The target was regulatory protein zeste from Macrosiphum euphorbiae, possibly a single domain of it.

Target sequence: MSCEKRKKSQSVTNDQKTAMVDFLNNHSDLLKGKHSATFTKHIAAKQWQELTDLLNSIPGPIKYWKAWRRVRTNKLKFILKRIFMIDEIGNDDI

Starting nanobody, numbered sequentially along the chain: DVQLVESGGGVVQPGGSLRLSCVASGYVPSIGSMGWYRQAPGKEREKVAHIYYGDYKIYADSAKGRFTISRDESKNTVYLQMNSLRPEDTAAYYCRAYDSYPNREYWGQGTLVTVSS

The two are predicted to dock like this:
Amino acid sequence: MSCEKRKKSQSVTNDQKTAMVDFLNNHSDLLKGKHSATFTKHIAAKQWQELTDLLNSIPGPIKYWKAWRRVRTNKLKFILKRIFMIDEIGNDDI
Amino acid sequence: DVQLVESGGGVVQPGGSLRLSCVASGYVPSIGSMGWYRQAPGKEREKVAHIYYGDYKIYADSAKGRFTISRDESKNTVYLQMNSLRPEDTAAYYCRAYDSYPNREYWGQGTLVTVSS
């Protein structure tokens, strides 16, 4: 008989964090979180889903797209501001 | 379920090259990753290279610059091109597939790579 009790929730791994930074480096509009004529809510949602699928394919916790967006804002804010030289990470309208 | 069959292992001299192949059959994960691990005698199994969703690739430090992972989706095959091989690359090489939904992993039987002068 093998009965495994649920362990503490897994932390976002360094590979997942690195992948998020790499993805946002190539999708800078997603970093700002503001919509425009060329960066619409629909385009942003698609890119968030693509990033979510990437992050969930890397060993580590599995999260839906809004939870990954909170990781960007809460855990990577300082790093992203430094790397991309921005004053503010986007306020999430979507 | 997924079956993984590795091939391409063998004996080569230092500085040589080998190309490993891993063919996946059965159900292929829609969200997941494939890649290569290796295990030398007396050592723990370690990641070598992996391809994730969207062709995002992660290499171990020991593989960077010498090994290249690639994928042919039409053949459900992942390749590891290994160049500039060294004796310390001697190991059993295992293909791994990971299906995030439902969080399952699959392993091949392994293919042996021996680098000796």

All structures and outcomes here came from computational prediction, and none was measured.

The Tyr98 to Trp variant, set against the starting sequence, was a stronger predicted binder. Both rings only grazed target Ser57 from CDR3, so the contacts did not explain the gain. This design became the parent sequence.

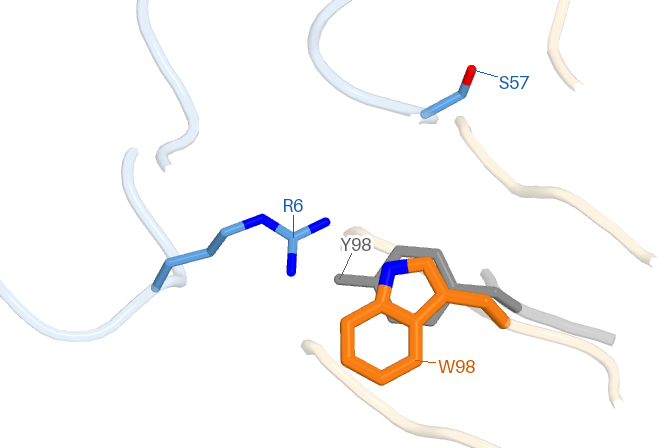
Tyr98 to Trp near target Arg6 and Ser57, with the old side chain gray, the new one orange and target residues blue. Here and below, any dashes link polar atoms that lie close in one sampled model; the discussion ignores those that don't recur across predictions.

When Tyr53 to Leu was introduced into CDR2, predicted binding was greatly weakened. The tyrosine had packed against target Asp53 and Leu54, with a backbone hydrogen bond to Ser57. The variant could not be placed reliably, perhaps because a shorter, branched side chain covered that helical surface poorly. The parent sequence stood.

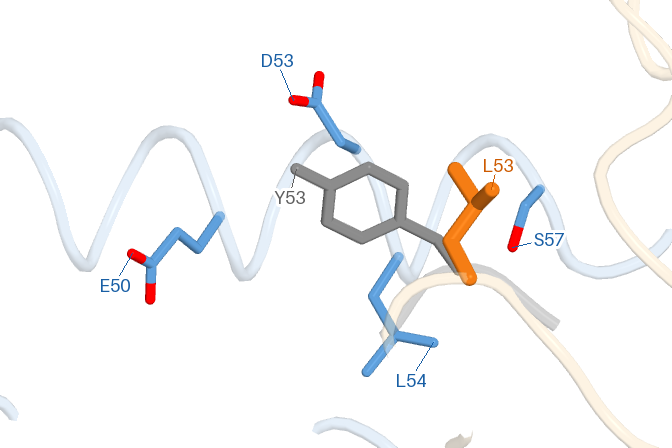
Tyr53 to Leu beside target Glu50, Asp53, Leu54 and Ser57.

With Tyr52 to Val and Trp98 to Gln together, computed binding was sharply down. Binder Tyr52 had rested on target Ser57, Ile58 and Pro59, while Trp98 had skimmed Ser57. No trustworthy binding arrangement emerged. Two aromatic rings went at once, so neither could take the blame alone, and both were retained.

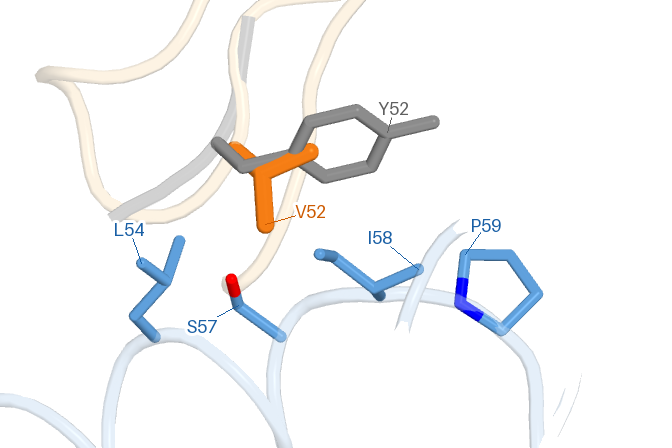
Tyr52 to Val, overlaid on the earlier pose, with target Leu54, Ser57, Ile58 and Pro59.

With Ile31 to Ser in place, the nanobody plausibly bound worse, according to the prediction. The CDR1 isoleucine had lain against target Asp53, Asn56 and Ser57. Serine made no lasting contact, and binder Tyr52 also lost target Pro59. Even these polar residues seemed to reward a larger nonpolar partner, and Ile31 stayed.

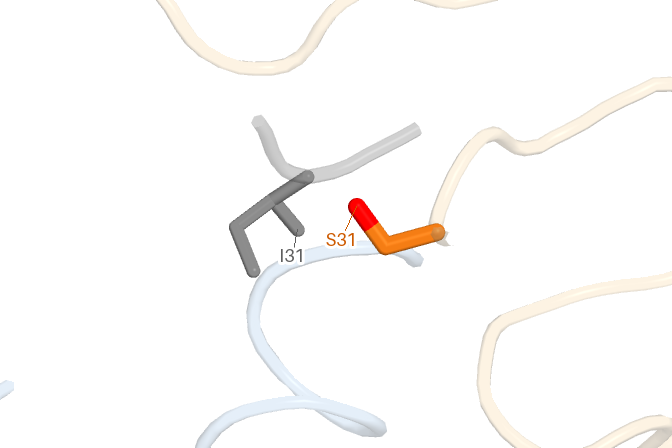
Ile31 to Ser, with the old binder overlaid on the new pose and no target residue near enough to draw.

Ser100 to Ala with Asn103 to Gln rendered the nanobody a more potent predicted binder. Alanine gave up the serine's hydrogen bond to the target Asn56 backbone and only brushed Asn56 and Ile62, while binder Tyr52 left target Pro59. However, where Asn103 had made no stable contact, glutamine hydrogen bonded to the target Gly60 backbone and packed on Ile62. This design could not separate the two CDR3 mutations, and both entered the parent sequence.

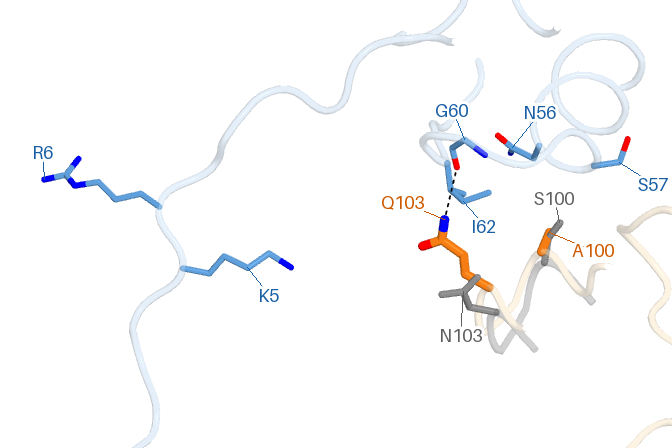
Ser100 to Ala and Asn103 to Gln near target Asn56, Ser57, Gly60 and Ile62.

The Pro102 to Gly variant was predicted to be a far weaker binder than the parent sequence. Neither residue held on to the target, but binder Ile31 lost all its contacts, even as Tyr52 gained target Pro59 and Tyr56 gained target Ile58. Proline restricts the backbone and glycine frees it, so a looser CDR3 may have altered how the nanobody sat. The mutation was dropped.

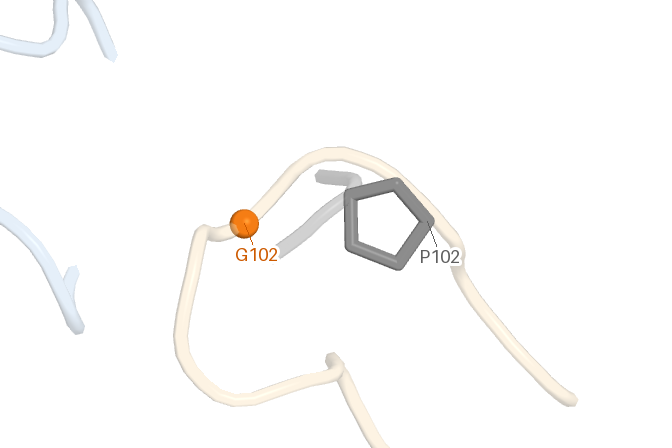
Pro102 to Gly, with the old binder overlaid on the new pose and no target residue within drawing range.

When Val28 to Thr and Tyr101 to Arg were introduced, modelled binding was essentially unchanged. Neither original residue had engaged the target consistently. Threonine in CDR1 did not either, and arginine in CDR3 merely grazed target Ile62. Both sites appeared peripheral, and neither mutation was carried forward.

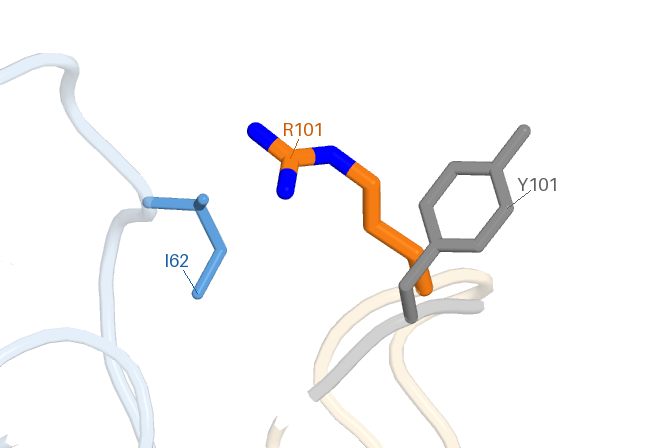
Tyr101 to Arg beside target Ile62.

For Tyr52 to Trp with Arg96 to Lys, predicted binding was down. The larger ring kept target Ile58, lost Ser57 and reached Asp15 and Leu54, while binder position 96 still only brushed target Pro59. Binder Trp98 gained a hydrogen bond to the target Asn56 backbone and packing on Ile58, but the binder's own Ile58 lost target Asp15. The bulkier ring may have shifted the fit, although the lysine could have contributed. The pair was set aside.

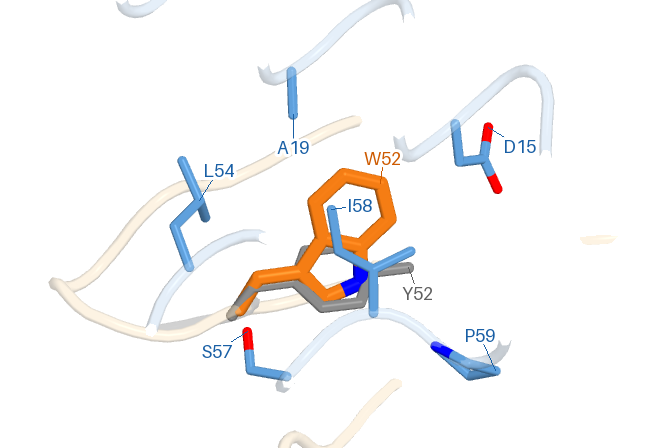
Tyr52 to Trp among target Asp15, Ala19, Leu54, Ser57, Ile58 and Pro59.

Carrying Lys57 to Thr and Ile58 to Ser in CDR2, the nanobody was expected to bind about the same. Binder position 57 stayed clear of the target, and the serine lost the isoleucine's packing on target Asp15. That meeting of a nonpolar side chain and an acidic one was apparently worth little. The parent sequence was kept.

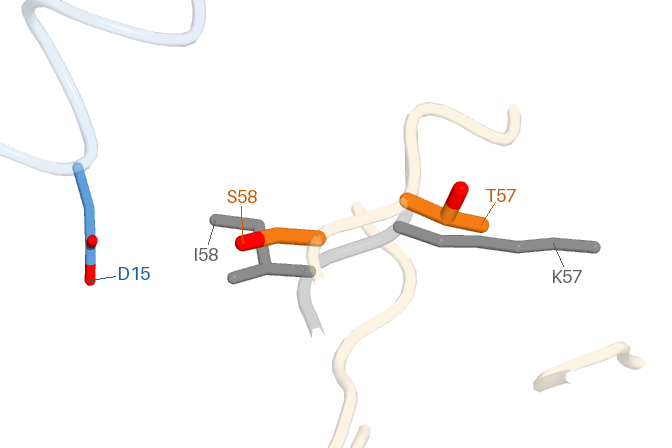
Ile58 to Ser and Lys57 to Thr, shown with target Asp15.

Gln103 to Asn rendered the nanobody less potent in predicted binding. The reversion removed the hydrogen bond to target Gly60 and the packing on Ile62. Binder Ser33 also lost its hydrogen bond to the target Ser57 backbone, although Trp98 gained target Ile58. Both side chains end in an amide, so glutamine's extra methylene probably supplied the necessary reach. This isolated a benefit of Gln103, which stayed.

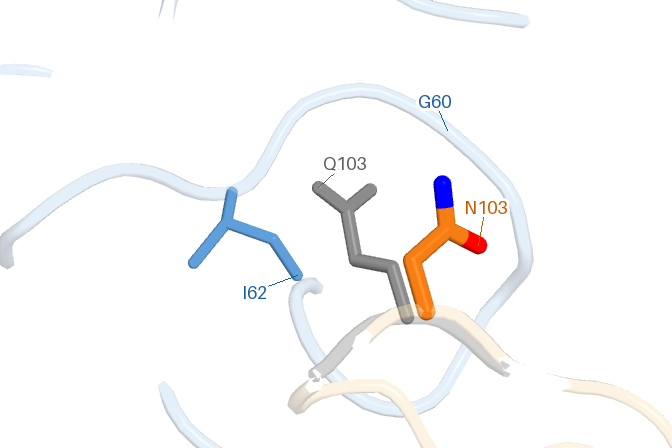
Gln103 to Asn beside target Gly60 and Ile62.

The variant combining Gly32 to Arg and Tyr52 to Glu was a much weaker modelled binder than the parent sequence. Arginine, like the CDR1 glycine, hardly met target Ser57. Glutamate kept target Ile58 but lost Ser57, and binder Ile31 came away entirely. Either added bulk beside Ile31 or a charge against hydrophobic target Ile58 could have been responsible. Neither mutation was adopted.

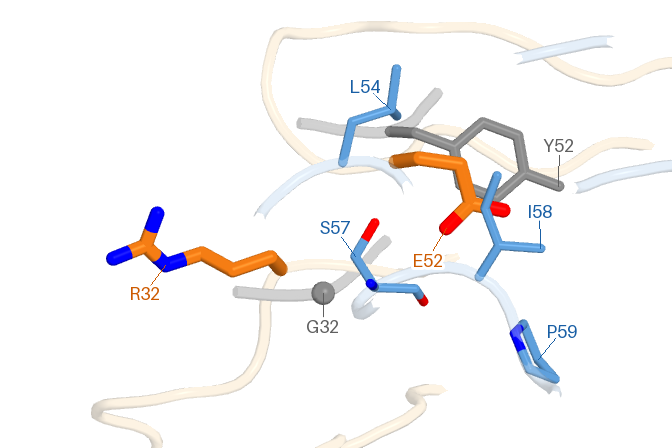
Tyr52 to Glu and Gly32 to Arg near target Leu54, Ser57, Ile58 and Pro59.

When Ser33 to Asp was introduced into CDR1, computed binding was severely weakened. The serine had hydrogen bonded to the target Ser57 backbone, and the variant had no dependable pose. A hydroxyl can donate a hydrogen to a backbone carbonyl, whereas a charged aspartate cannot and is costly to bury, which may explain the loss. Ser33 remained.

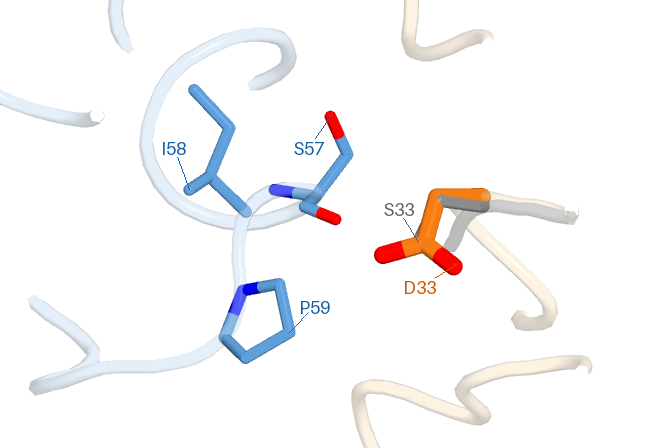
Ser33 to Asp, overlaid on the earlier pose, with target Ser57, Ile58 and Pro59.

For Pro29 to Ser with Ile58 to Ser, predicted binding was flat. Position 29 in CDR1 made no persistent contact either way, and binder position 58 again lost target Asp15. Binder Tyr101 picked up target Ile62 as Tyr52 let go of target Ser57. This reinforced the impression that binder Ile58 was dispensable, but the parent sequence stood.

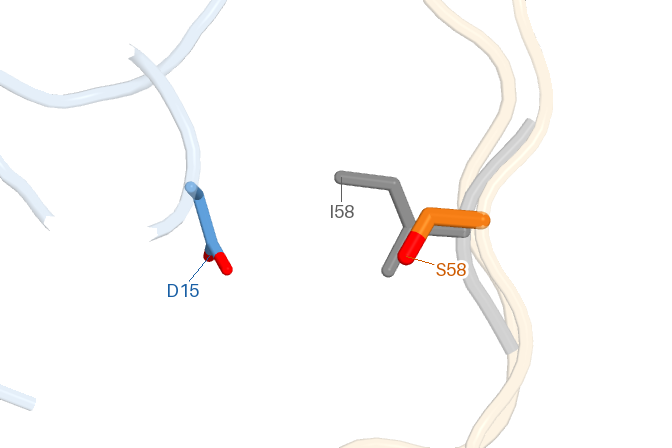
Ile58 to Ser beside target Asp15.

With Tyr53 to Trp and Ala100 to His in place, the prediction was that the nanobody bound far worse. Tryptophan preserved the tyrosine's contacts and added target Glu50, and histidine packed on target Asn56 and Ile62, which alanine had only brushed. Yet binder Ile31 lost target Asp53, Asn56 and Ser57. One or both larger side chains may have displaced CDR1, and neither was kept.

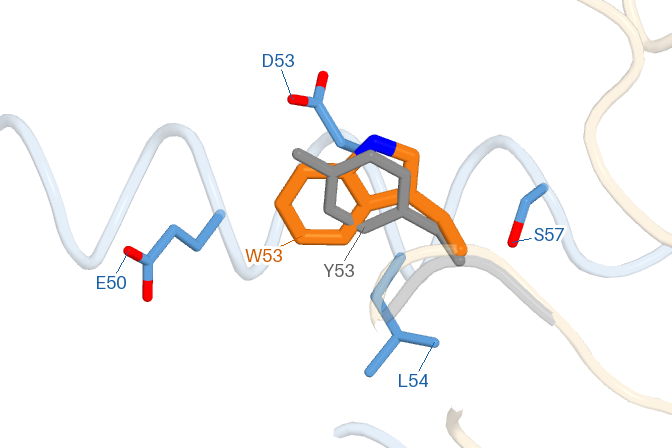
Tyr53 to Trp beside target Glu50, Asp53, Leu54 and Ser57.

Tyr52 to Arg with Tyr53 to Phe rendered the nanobody a far less potent predicted binder. The tyrosines had together covered target Asp53, Leu54, Ser57 and Ile58, and the variant could not be positioned with confidence. A charge beside target Ile58 was a plausible cause, but the hydroxyl missing from binder position 53 could also have mattered. Both tyrosines stayed.

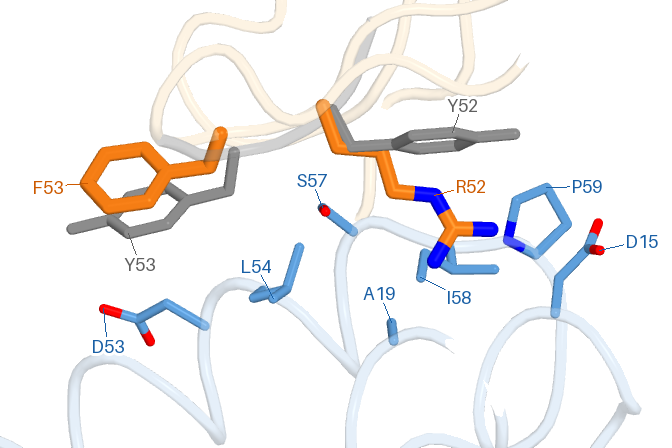
Tyr52 to Arg and Tyr53 to Phe, overlaid on the earlier pose, near target Asp53, Leu54, Ser57 and Ile58.

The Tyr53 to Arg variant, set against the parent sequence, was a weaker predicted binder. Arginine retained the packing on target Asp53 and Leu54 and the backbone hydrogen bond to Ser57, so the contacts left the decline unexplained. Its long chain may have imitated tyrosine better than leucine had, though still imperfectly. The mutation was not adopted.

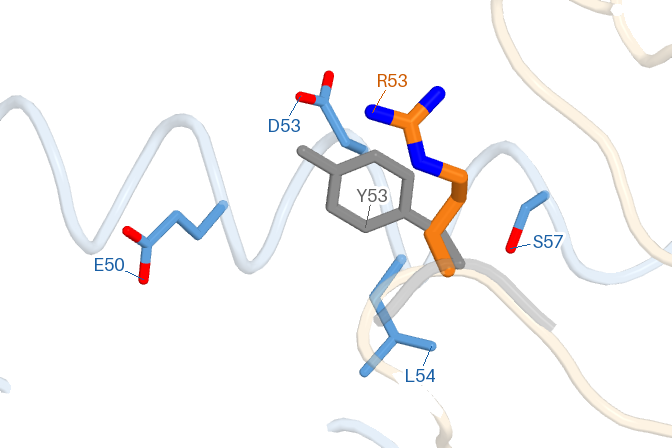
Tyr53 to Arg beside target Glu50, Asp53, Leu54 and Ser57.

The best design overall carried Tyr98 to Trp, Ser100 to Ala and Asn103 to Gln. It was predicted to bind far better than the starting sequence, with a moderately confident interface in which Trp98 rested on target Pro59.

Final sequence: DVQLVESGGGVVQPGGSLRLSCVASGYVPSIGSMGWYRQAPGKEREKVAHIYYGDYKIYADSAKGRFTISRDESKNTVYLQMNSLRPEDTAAYYCRAWDAYPQREYWGQGTLVTVSS

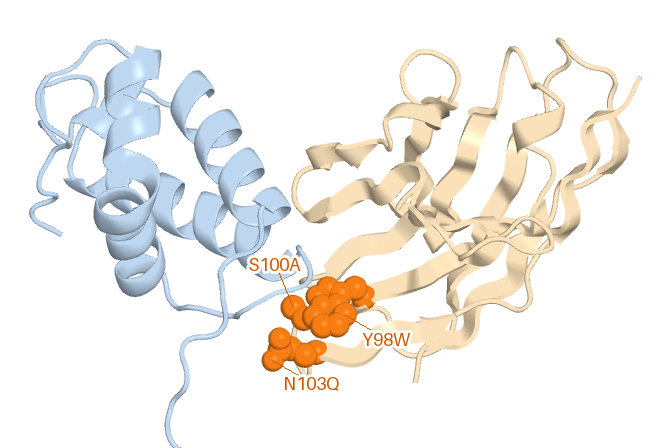
The whole final complex, with the target pale blue, the binder pale orange and side chains that differ from the start as orange spheres.

The predictions favored a binder that covered the target helix from Asp53 to Ser57 and reached the following loop as far as Ile62. On the binder, that meant nonpolar Ile31 against the helix, a small hydroxyl at Ser33 for the target Ser57 backbone, and tyrosines at 52 and 53, where every replacement fared worse, though often alongside another mutation. In CDR3 they favored Trp98, rigid Pro102 and the long amide of Gln103 for target Gly60 and Ile62, while Ala100 was never tested alone. Binder Lys47 formed a salt bridge with target Asp15, and binder Tyr56 packed on target Ala19, Asp22 and Leu54 and hydrogen bonded to Asp22, but neither was varied.

Binder positions 28, 29, 57, 58 and 101 appeared tolerant of the substitutions tried. The predictions disfavored aspartate at 33, glycine at 102, asparagine at 103 and designs with a charge at 52. Every design that pulled Ile31 off the target was predicted to bind worse, even when it gained contacts elsewhere.